Side-chain replacements in a nanobody against a Roadblock/LC7 protein

The target is a Roadblock/LC7 domain-containing protein from an Ardenticatenales bacterium.

Target sequence, possibly a single domain: MPTYRALPPSTSSTYKIQNLEKELRFLRQLCPTVIGSLLLSAEGLPVASDLPEPFEDEYMAARAAAMMALGERIVGELKRGELELLLINGVEGPITFVRVSDHVALAVLCQPETRIGVMLLDLAYAVSQLRLLLE

Starting nanobody, numbered sequentially along the chain: QVKLEESGGGLVQAGGSLRLSCAASGSTSSIYIMGWFRQAPGKEREFVADIRSSGGSTYYADSVKGRFTIYRDNYKNTVYLQMNSLKPEDTAVYYCNAFLSNNGKKYWGQGTQVTVSS

Here is the predicted structure of the unmutated complex.
């Protein structure tokens, strides 16, 4: 058997979004210091959300896309390849933007006590799960 | 590289129980998380449960919580899914998977059929 198996096509956009939102909730369970997360398009539109109030999906998606676009330009200009991840560490915790595919990114908001190394492994796992659903 | 071999699937009556097994071989020291997905005909693949290799933390889909238990053998390379109080809705092919920390890749078993009759 192959080590990787293709997924069947999604049956509807509503069911696909519900499954993506379930995966975002699983990320919060997997990594308990995650406050919430948002899946967004490269154009800065929300795709799926697990953000608590007072965070707004549209605002976060637009800001995440802008930051990722700038990061892509910087890594390209400095010949560092493609942007994989951008981490902004604020005093109330990190916010991480990570590429999931050419068209989709994940924004993750974490508490200040987050062990960043462990969080990054958990995000890599979450990205692997999300890629399966987006195929 | 990791190879995963599932076993334990079959036909069972509603309310019954099955235990699935997934044995990993190869470069198993890098396995970070092992788990189970399932897929019924005409439906999207659904997360079932996973378990961390270190510490043994577990997570379950809401649809199986309280009925299914994922656990690891003391040998570390085999993961089990104990499925109790089975329902016809649990009918699916169940796939074992392993996520490796060293390369960020997910490896899959061949799948094992579980059929729950009413």
């Amino acid at each position: 058997m192959p080590t990787y198996r293709a997924l069947p096509p999604s049956t509807s956009s509503t069911y696909k979004i519900q499954n993506l939102e379930k995966e975002l909730r699983f990320l919060r369970q997997l990594c308990p210091t995650v406050i919430g997360s948002l899946l967004l398009s490269a154009e800065g539109l929300p795709v799926a959300s697990d953000l608590p109030e007072p965070f707004e999906d549209e605002y976060m998606a637009a800001r995440a896309a802008a930051m990722m676009a700038l990061g892509e330009r910087i890594v390209g200009e400095l010949k560092r390849g493609e942007l994989e991840l951008l981490l902004i560490n604020g005093v109330e915790g990190p916010i991480t933007f990570v590429r999931v595919s050419d068209h989709v990114a994940l924004a993750v908001l974490c508490q200040p006590e987050t062990r960043i190394g462990v969080m990054l492994l958990d995000l890599a796992y979450a990205v692997s799960q999300l890629r399966l659903l987006l195929e | 590289q990791v190879k995963l071999e599932e076993s334990g699937g079959g036909l069972v009556q509603a309310g019954g129980s099955l235990r699935l097994s997934c044995a990993a071989s190869g470069s198993t020291s890098s396995i970070y998380i092992m788990g189970w997905f399932r897929q019924a005909p005409g439906k999207e693949r659904e997360f079932v449960a996973d378990i961390r290799s270190s510490g043994g933390s577990t997570y379950y889909a809401d649809s199986v919580k309280g009925r299914f238990t994922i656990y690891r053998d003391n040998y570390k390379n085999t993961v089990y899914l104990q499925m109790n109080s089975l329902k016809p809705e649990d009918t699916a092919v169940y796939y074992c998977n392993a996520f490796l920390s060293n390369n960020g890749k997910k490896y899959w078993g061949q799948g094992t059929q579980v059929t729950v009759s009413s």

All structures and binding outcomes here are computer predictions, not measurements.

The first variant changed the nanobody's CDR3 residue Lys106 to Ser and was a poorer predicted binder than the starting design. Lysine had rested against target Ser128 and Leu132 and hydrogen-bonded to Gln129. Serine bonded to Ser128 and Gln129 but no longer reached Leu132, so the lost packing may have mattered. The pose also shifted, and nanobody Tyr59 lost its bond to the backbone of target Gln29.

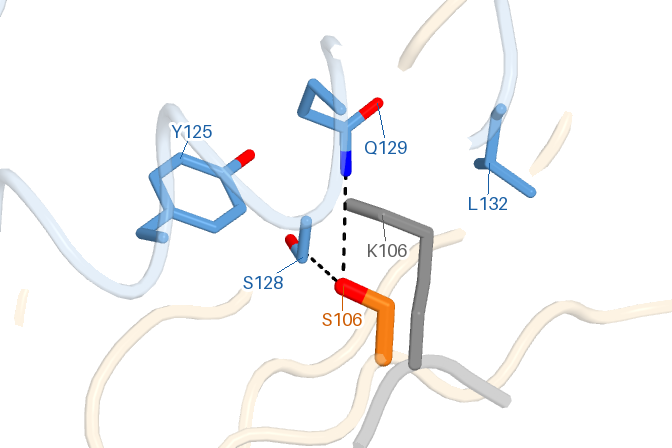
Lys106 to Ser beside target Ser128, Gln129 and Leu132, with the old side chain gray, the new one orange and target residues blue. Only one of the repeated predictions is pictured each time, with dashes for its possible hydrogen bonds; the description keeps to bonds found in a majority of the models.

Changing Phe99 to Gly, also in CDR3, came out far behind in the prediction. The ring had lain across Ala124, Tyr125 and Ser128 on a target helix. Glycine has no side chain to cover that patch, and no reliable complex emerged.

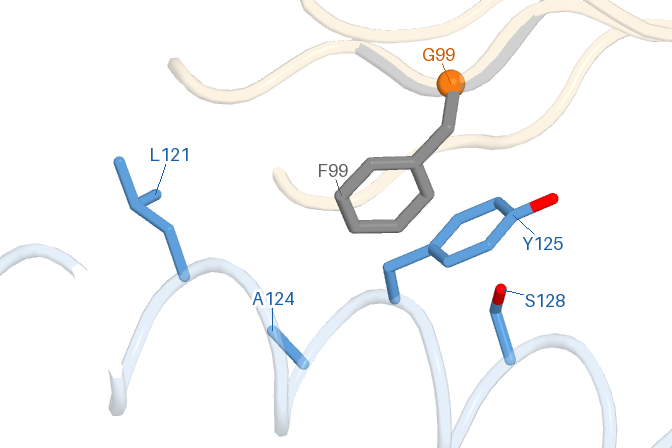
Phe99 to Gly, overlaid on the earlier pose, with target Ala124, Tyr125 and Ser128.

In CDR1, Ile33 to His gave a much poorer predicted binder. Isoleucine had nestled against target Leu30 and Tyr125. The variant could not be placed with confidence, perhaps because a flat, polar ring suited that greasy spot badly.

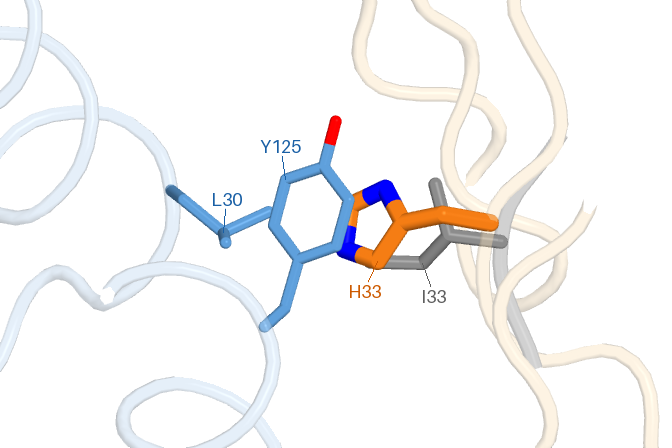
Ile33 to His near target Leu30 and Tyr125.

With Phe99 to Leu, the prediction fell far behind, and the binding position became uncertain. Leucine is still hydrophobic, which suggests that covering target Ala124, Tyr125 and Ser128 depended on the ring's breadth or flatness as well.

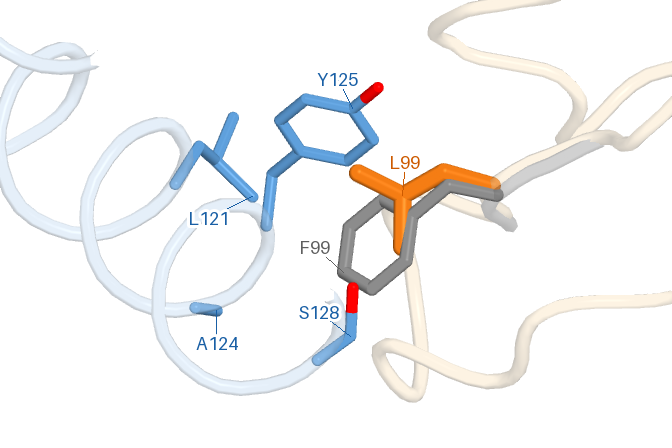
Phe99 to Leu, superimposed on the earlier pose, with target Ala124, Tyr125 and Ser128.

Lys106 to Pro made a far poorer predicted binder, with no dependable pose. Proline cannot reproduce lysine's side-chain bond to target Gln129, has little reach toward Leu132, and may also have distorted the CDR3 backbone.

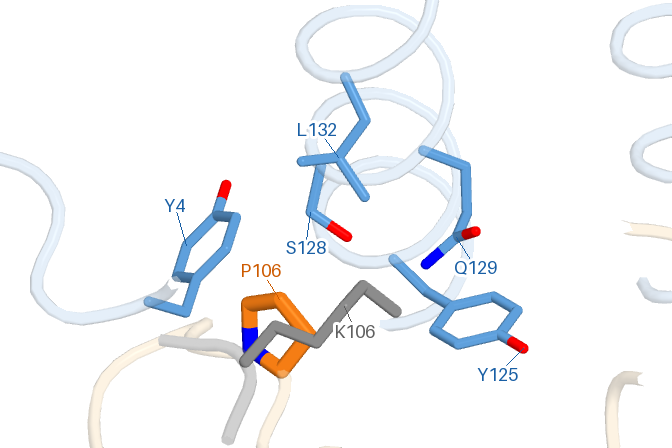
Lys106 to Pro near target Ser128, Gln129 and Leu132.

Phe99 to Asn came out well behind in the prediction and yielded no convincing complex. A small polar amide was presumably a poor substitute for the aromatic surface lying against target Ala124 and Tyr125.

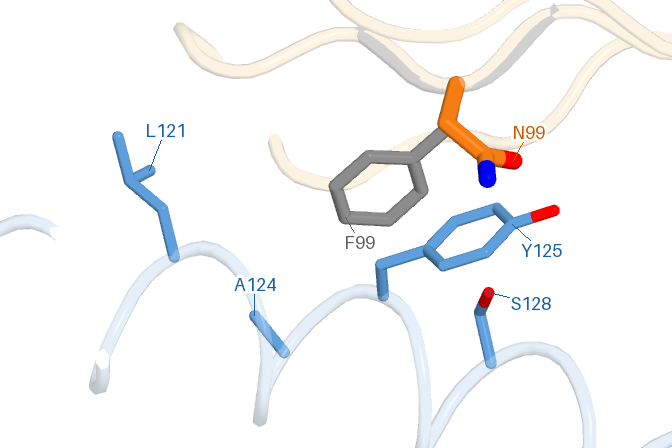
Phe99 to Asn, laid over the earlier pose, with target Ala124, Tyr125 and Ser128.

Lys106 to Arg produced a better predicted binder, which became the current lead. Arginine kept lysine's packing on target Leu132 and its bond to Gln129, and also hydrogen-bonded to Ser128. It apparently combined the polar contacts serine had made with the reach serine lacked. The pose moved too, taking nanobody Phe37 off target Gln129 and nanobody Phe47 off target Phe26, so the gain may not have been purely local.

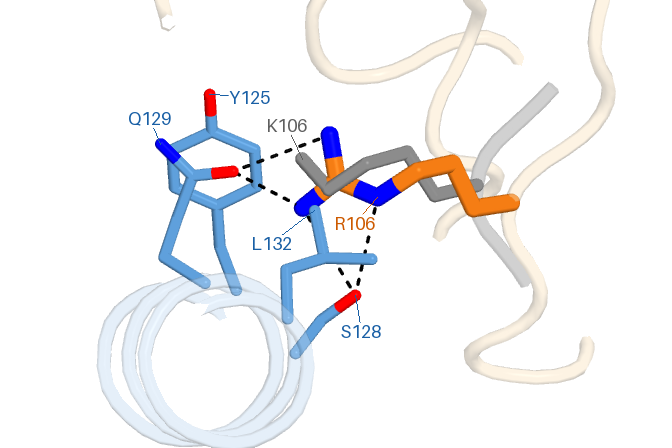
Arg replacing Lys106 beside target Ser128, Gln129 and Leu132.

Phe99 to Leu, now combined with Arg106, came out far behind the current lead in the prediction. Again there was no trustworthy pose, so the arginine did not make up for losing the ring over target Ala124, Tyr125 and Ser128.

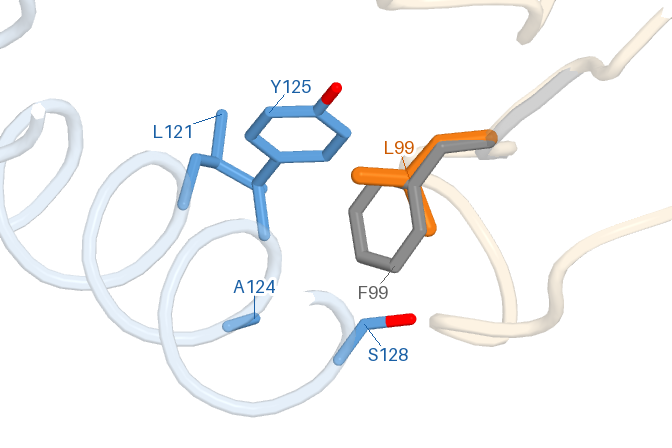
Phe99 to Leu, overlaid on the earlier pose, with target Leu121, Ala124, Tyr125 and Ser128.

In CDR2, Asp50 to Trp was a poorer predicted binder. Aspartate had both touched target Tyr125 and hydrogen-bonded to it. Tryptophan spread across target Phe26, Leu30 and Tyr125 but gave up the bond. A well-placed acceptor for the tyrosine seems to have been worth more than the added hydrophobic contact.

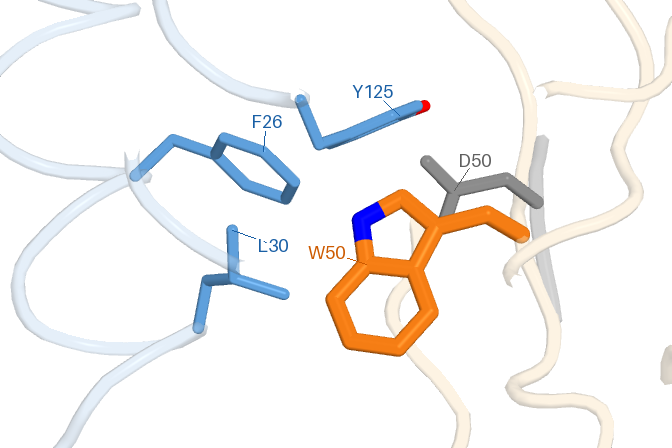
Asp50 to Trp among target Phe26, Leu30 and Tyr125.

Ile33 to Leu left the prediction far behind, without a credible complex. In the current lead, isoleucine leaned on target Tyr125. The two side chains match in size and are similarly hydrophobic, so shape probably mattered, since isoleucine branches right next to the backbone and leucine one carbon farther out.

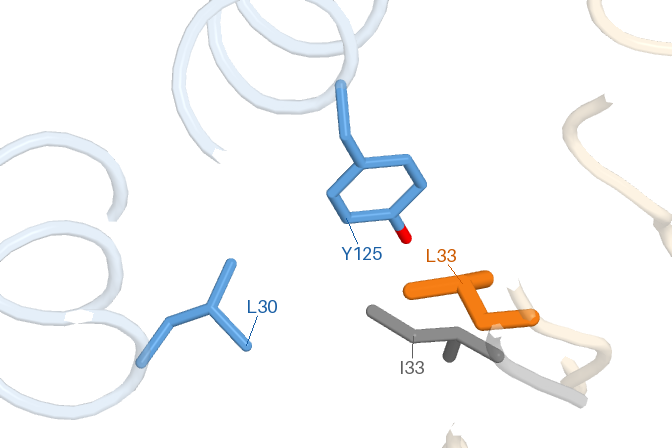
Ile33 to Leu near target Leu30 and Tyr125.

Changing CDR2 residue Arg52 to Leu gave a much poorer predicted binder that could not be positioned reliably. Arginine had formed a salt bridge with target Asp122 while packing against target Leu30 and hydrogen-bonding to its backbone. Leucine can make neither polar interaction, which likely explains the drop.

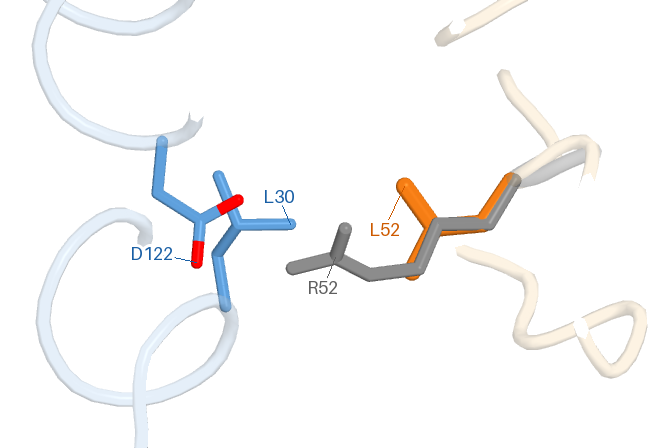
Arg52 to Leu, superimposed on the earlier pose, with target Leu30 and Asp122.

Gly104 to Leu, in CDR3, came out ahead in the prediction and was carried forward with Arg106. Glycine had made no consistent contact with the target. Leucine settled onto target Ala124, and nanobody Ile33 regained its contact with target Leu30. Alanine's small side chain leaves room for a larger nonpolar partner, so leucine plausibly extended the patch that nanobody Phe99 already covered.

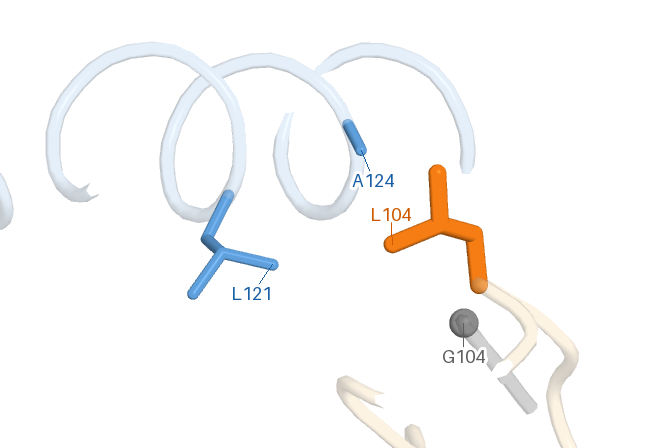
Gly104 to Leu beside target Leu121 and Ala124.

Ile33 to Asp was a far poorer predicted binder. Aspartate still touched target Tyr125 and added a hydrogen bond to it, and nanobody Tyr32 gained contact with the same ring, but the packing on target Leu30 disappeared. Burying a charge in place of a fitted hydrophobic group probably cost more than the new contacts returned.

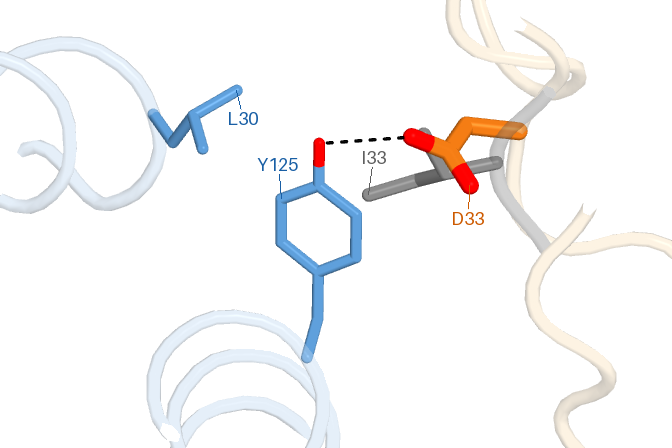
Ile33 to Asp with target Leu30 and Tyr125.

Arg106 to Tyr put the variant far behind in the prediction, with its placement in doubt. A stiff ring with a hydroxyl presumably could not imitate the way arginine lay along target Leu132 while bonding to Ser128 and Gln129.

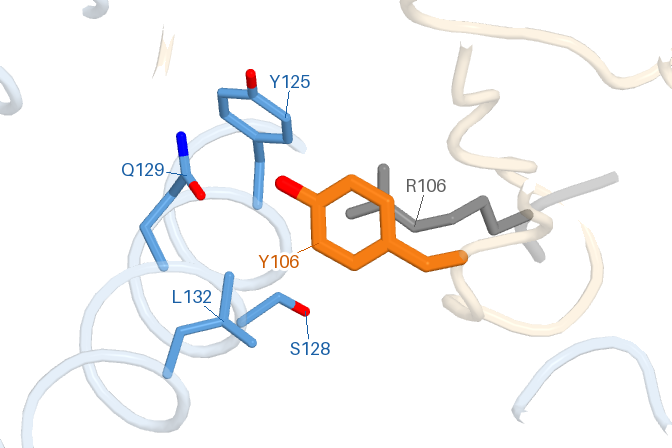
Arg106 to Tyr near target Ser128, Gln129 and Leu132.

Tyr59 to Leu, in CDR2, was a better predicted binder and became the current lead, keeping Arg106 and Leu104. By this stage the tyrosine had lost its original bonds to the target backbone and touched only target Phe26. Leucine packed against both Phe26 and Gln29. With the hydroxyl no longer bonding to the target, a compact nonpolar group may simply have fitted this helix better.

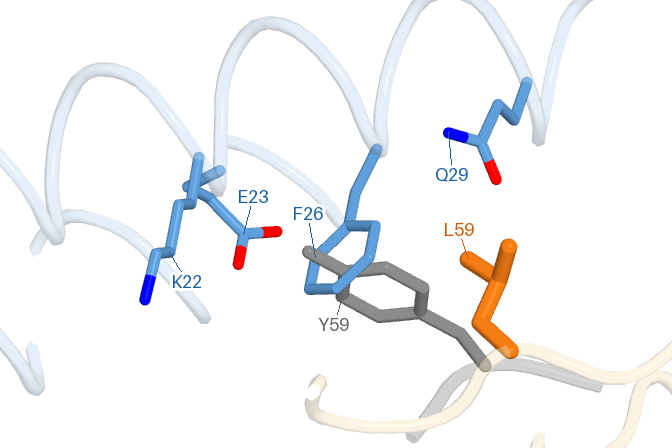
Tyr59 to Leu beside target Phe26 and Gln29.

Arg106 to Trp came out far behind in the prediction, and no clear binding mode emerged. As with tyrosine, the likely trouble was a bulky, rigid ring where a flexible chain with a charged tip had reached target Ser128, Gln129 and Leu132.

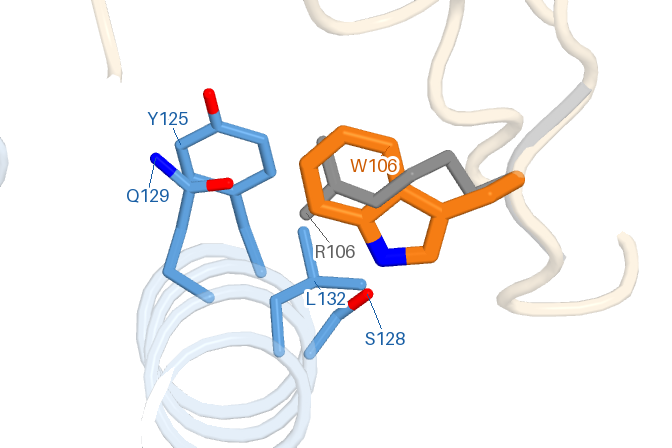
Arg106 to Trp, laid over the earlier pose, with target Ser128, Gln129 and Leu132.

Ser101 to Ile, in CDR3, gave a poorer predicted binder. Both side chains touched target Leu121, and the larger one found no new partner. The contacts do not explain the decline.

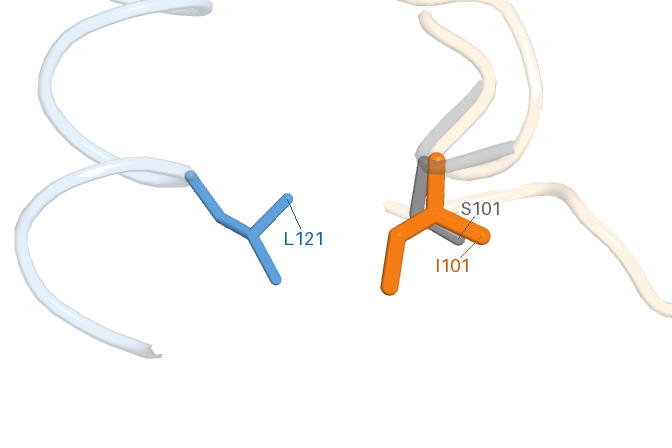
Ser101 to Ile next to target Leu121.

The best design overall carried Lys106 to Arg, Gly104 to Leu and Tyr59 to Leu. It was a far better predicted binder than the starting nanobody, with a confidently modelled interface.

Final nanobody: QVKLEESGGGLVQAGGSLRLSCAASGSTSSIYIMGWFRQAPGKEREFVADIRSSGGSTLYADSVKGRFTIYRDNYKNTVYLQMNSLKPEDTAVYYCNAFLSNNLKRYWGQGTQVTVSS

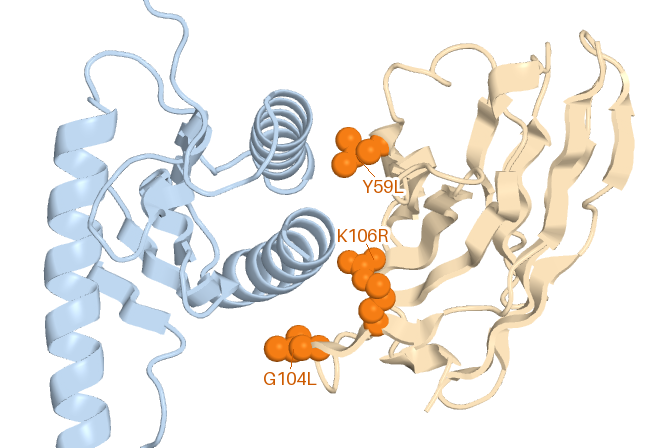
The final complex, with the target pale blue, the nanobody pale orange and the side chains that differ from the start as orange spheres.

The predictions favor a binder that covers the target helix running from Leu121 to Leu132, along with Phe26, Gln29 and Leu30 on another helix. Target Tyr125 sits at the center. Around it, they favor phenylalanine at nanobody position 99, isoleucine at 33 and a hydrogen-bond acceptor such as aspartate at 50. Arginine suits position 52, facing target Asp122 and the Leu30 backbone, and position 106, where a long chain with a polar tip spans target Ser128, Gln129 and Leu132. Leucine is favored at 104 against target Ala124, and at 59 against target Phe26 and Gln29, though the latter was tested only after the pose had shifted. Nanobody Tyr32, Phe37, Arg45, Phe47 and Trp108 also contact the target but were never varied.

The predictions argue against shrinking nanobody Phe99, altering the shape or polarity of Ile33, trading the polar bonds of Asp50 or Arg52 for hydrophobic surface, and putting serine, proline or an aromatic ring at 106. They also prefer serine to isoleucine at 101, so extra hydrophobic bulk is favored only at selected sites.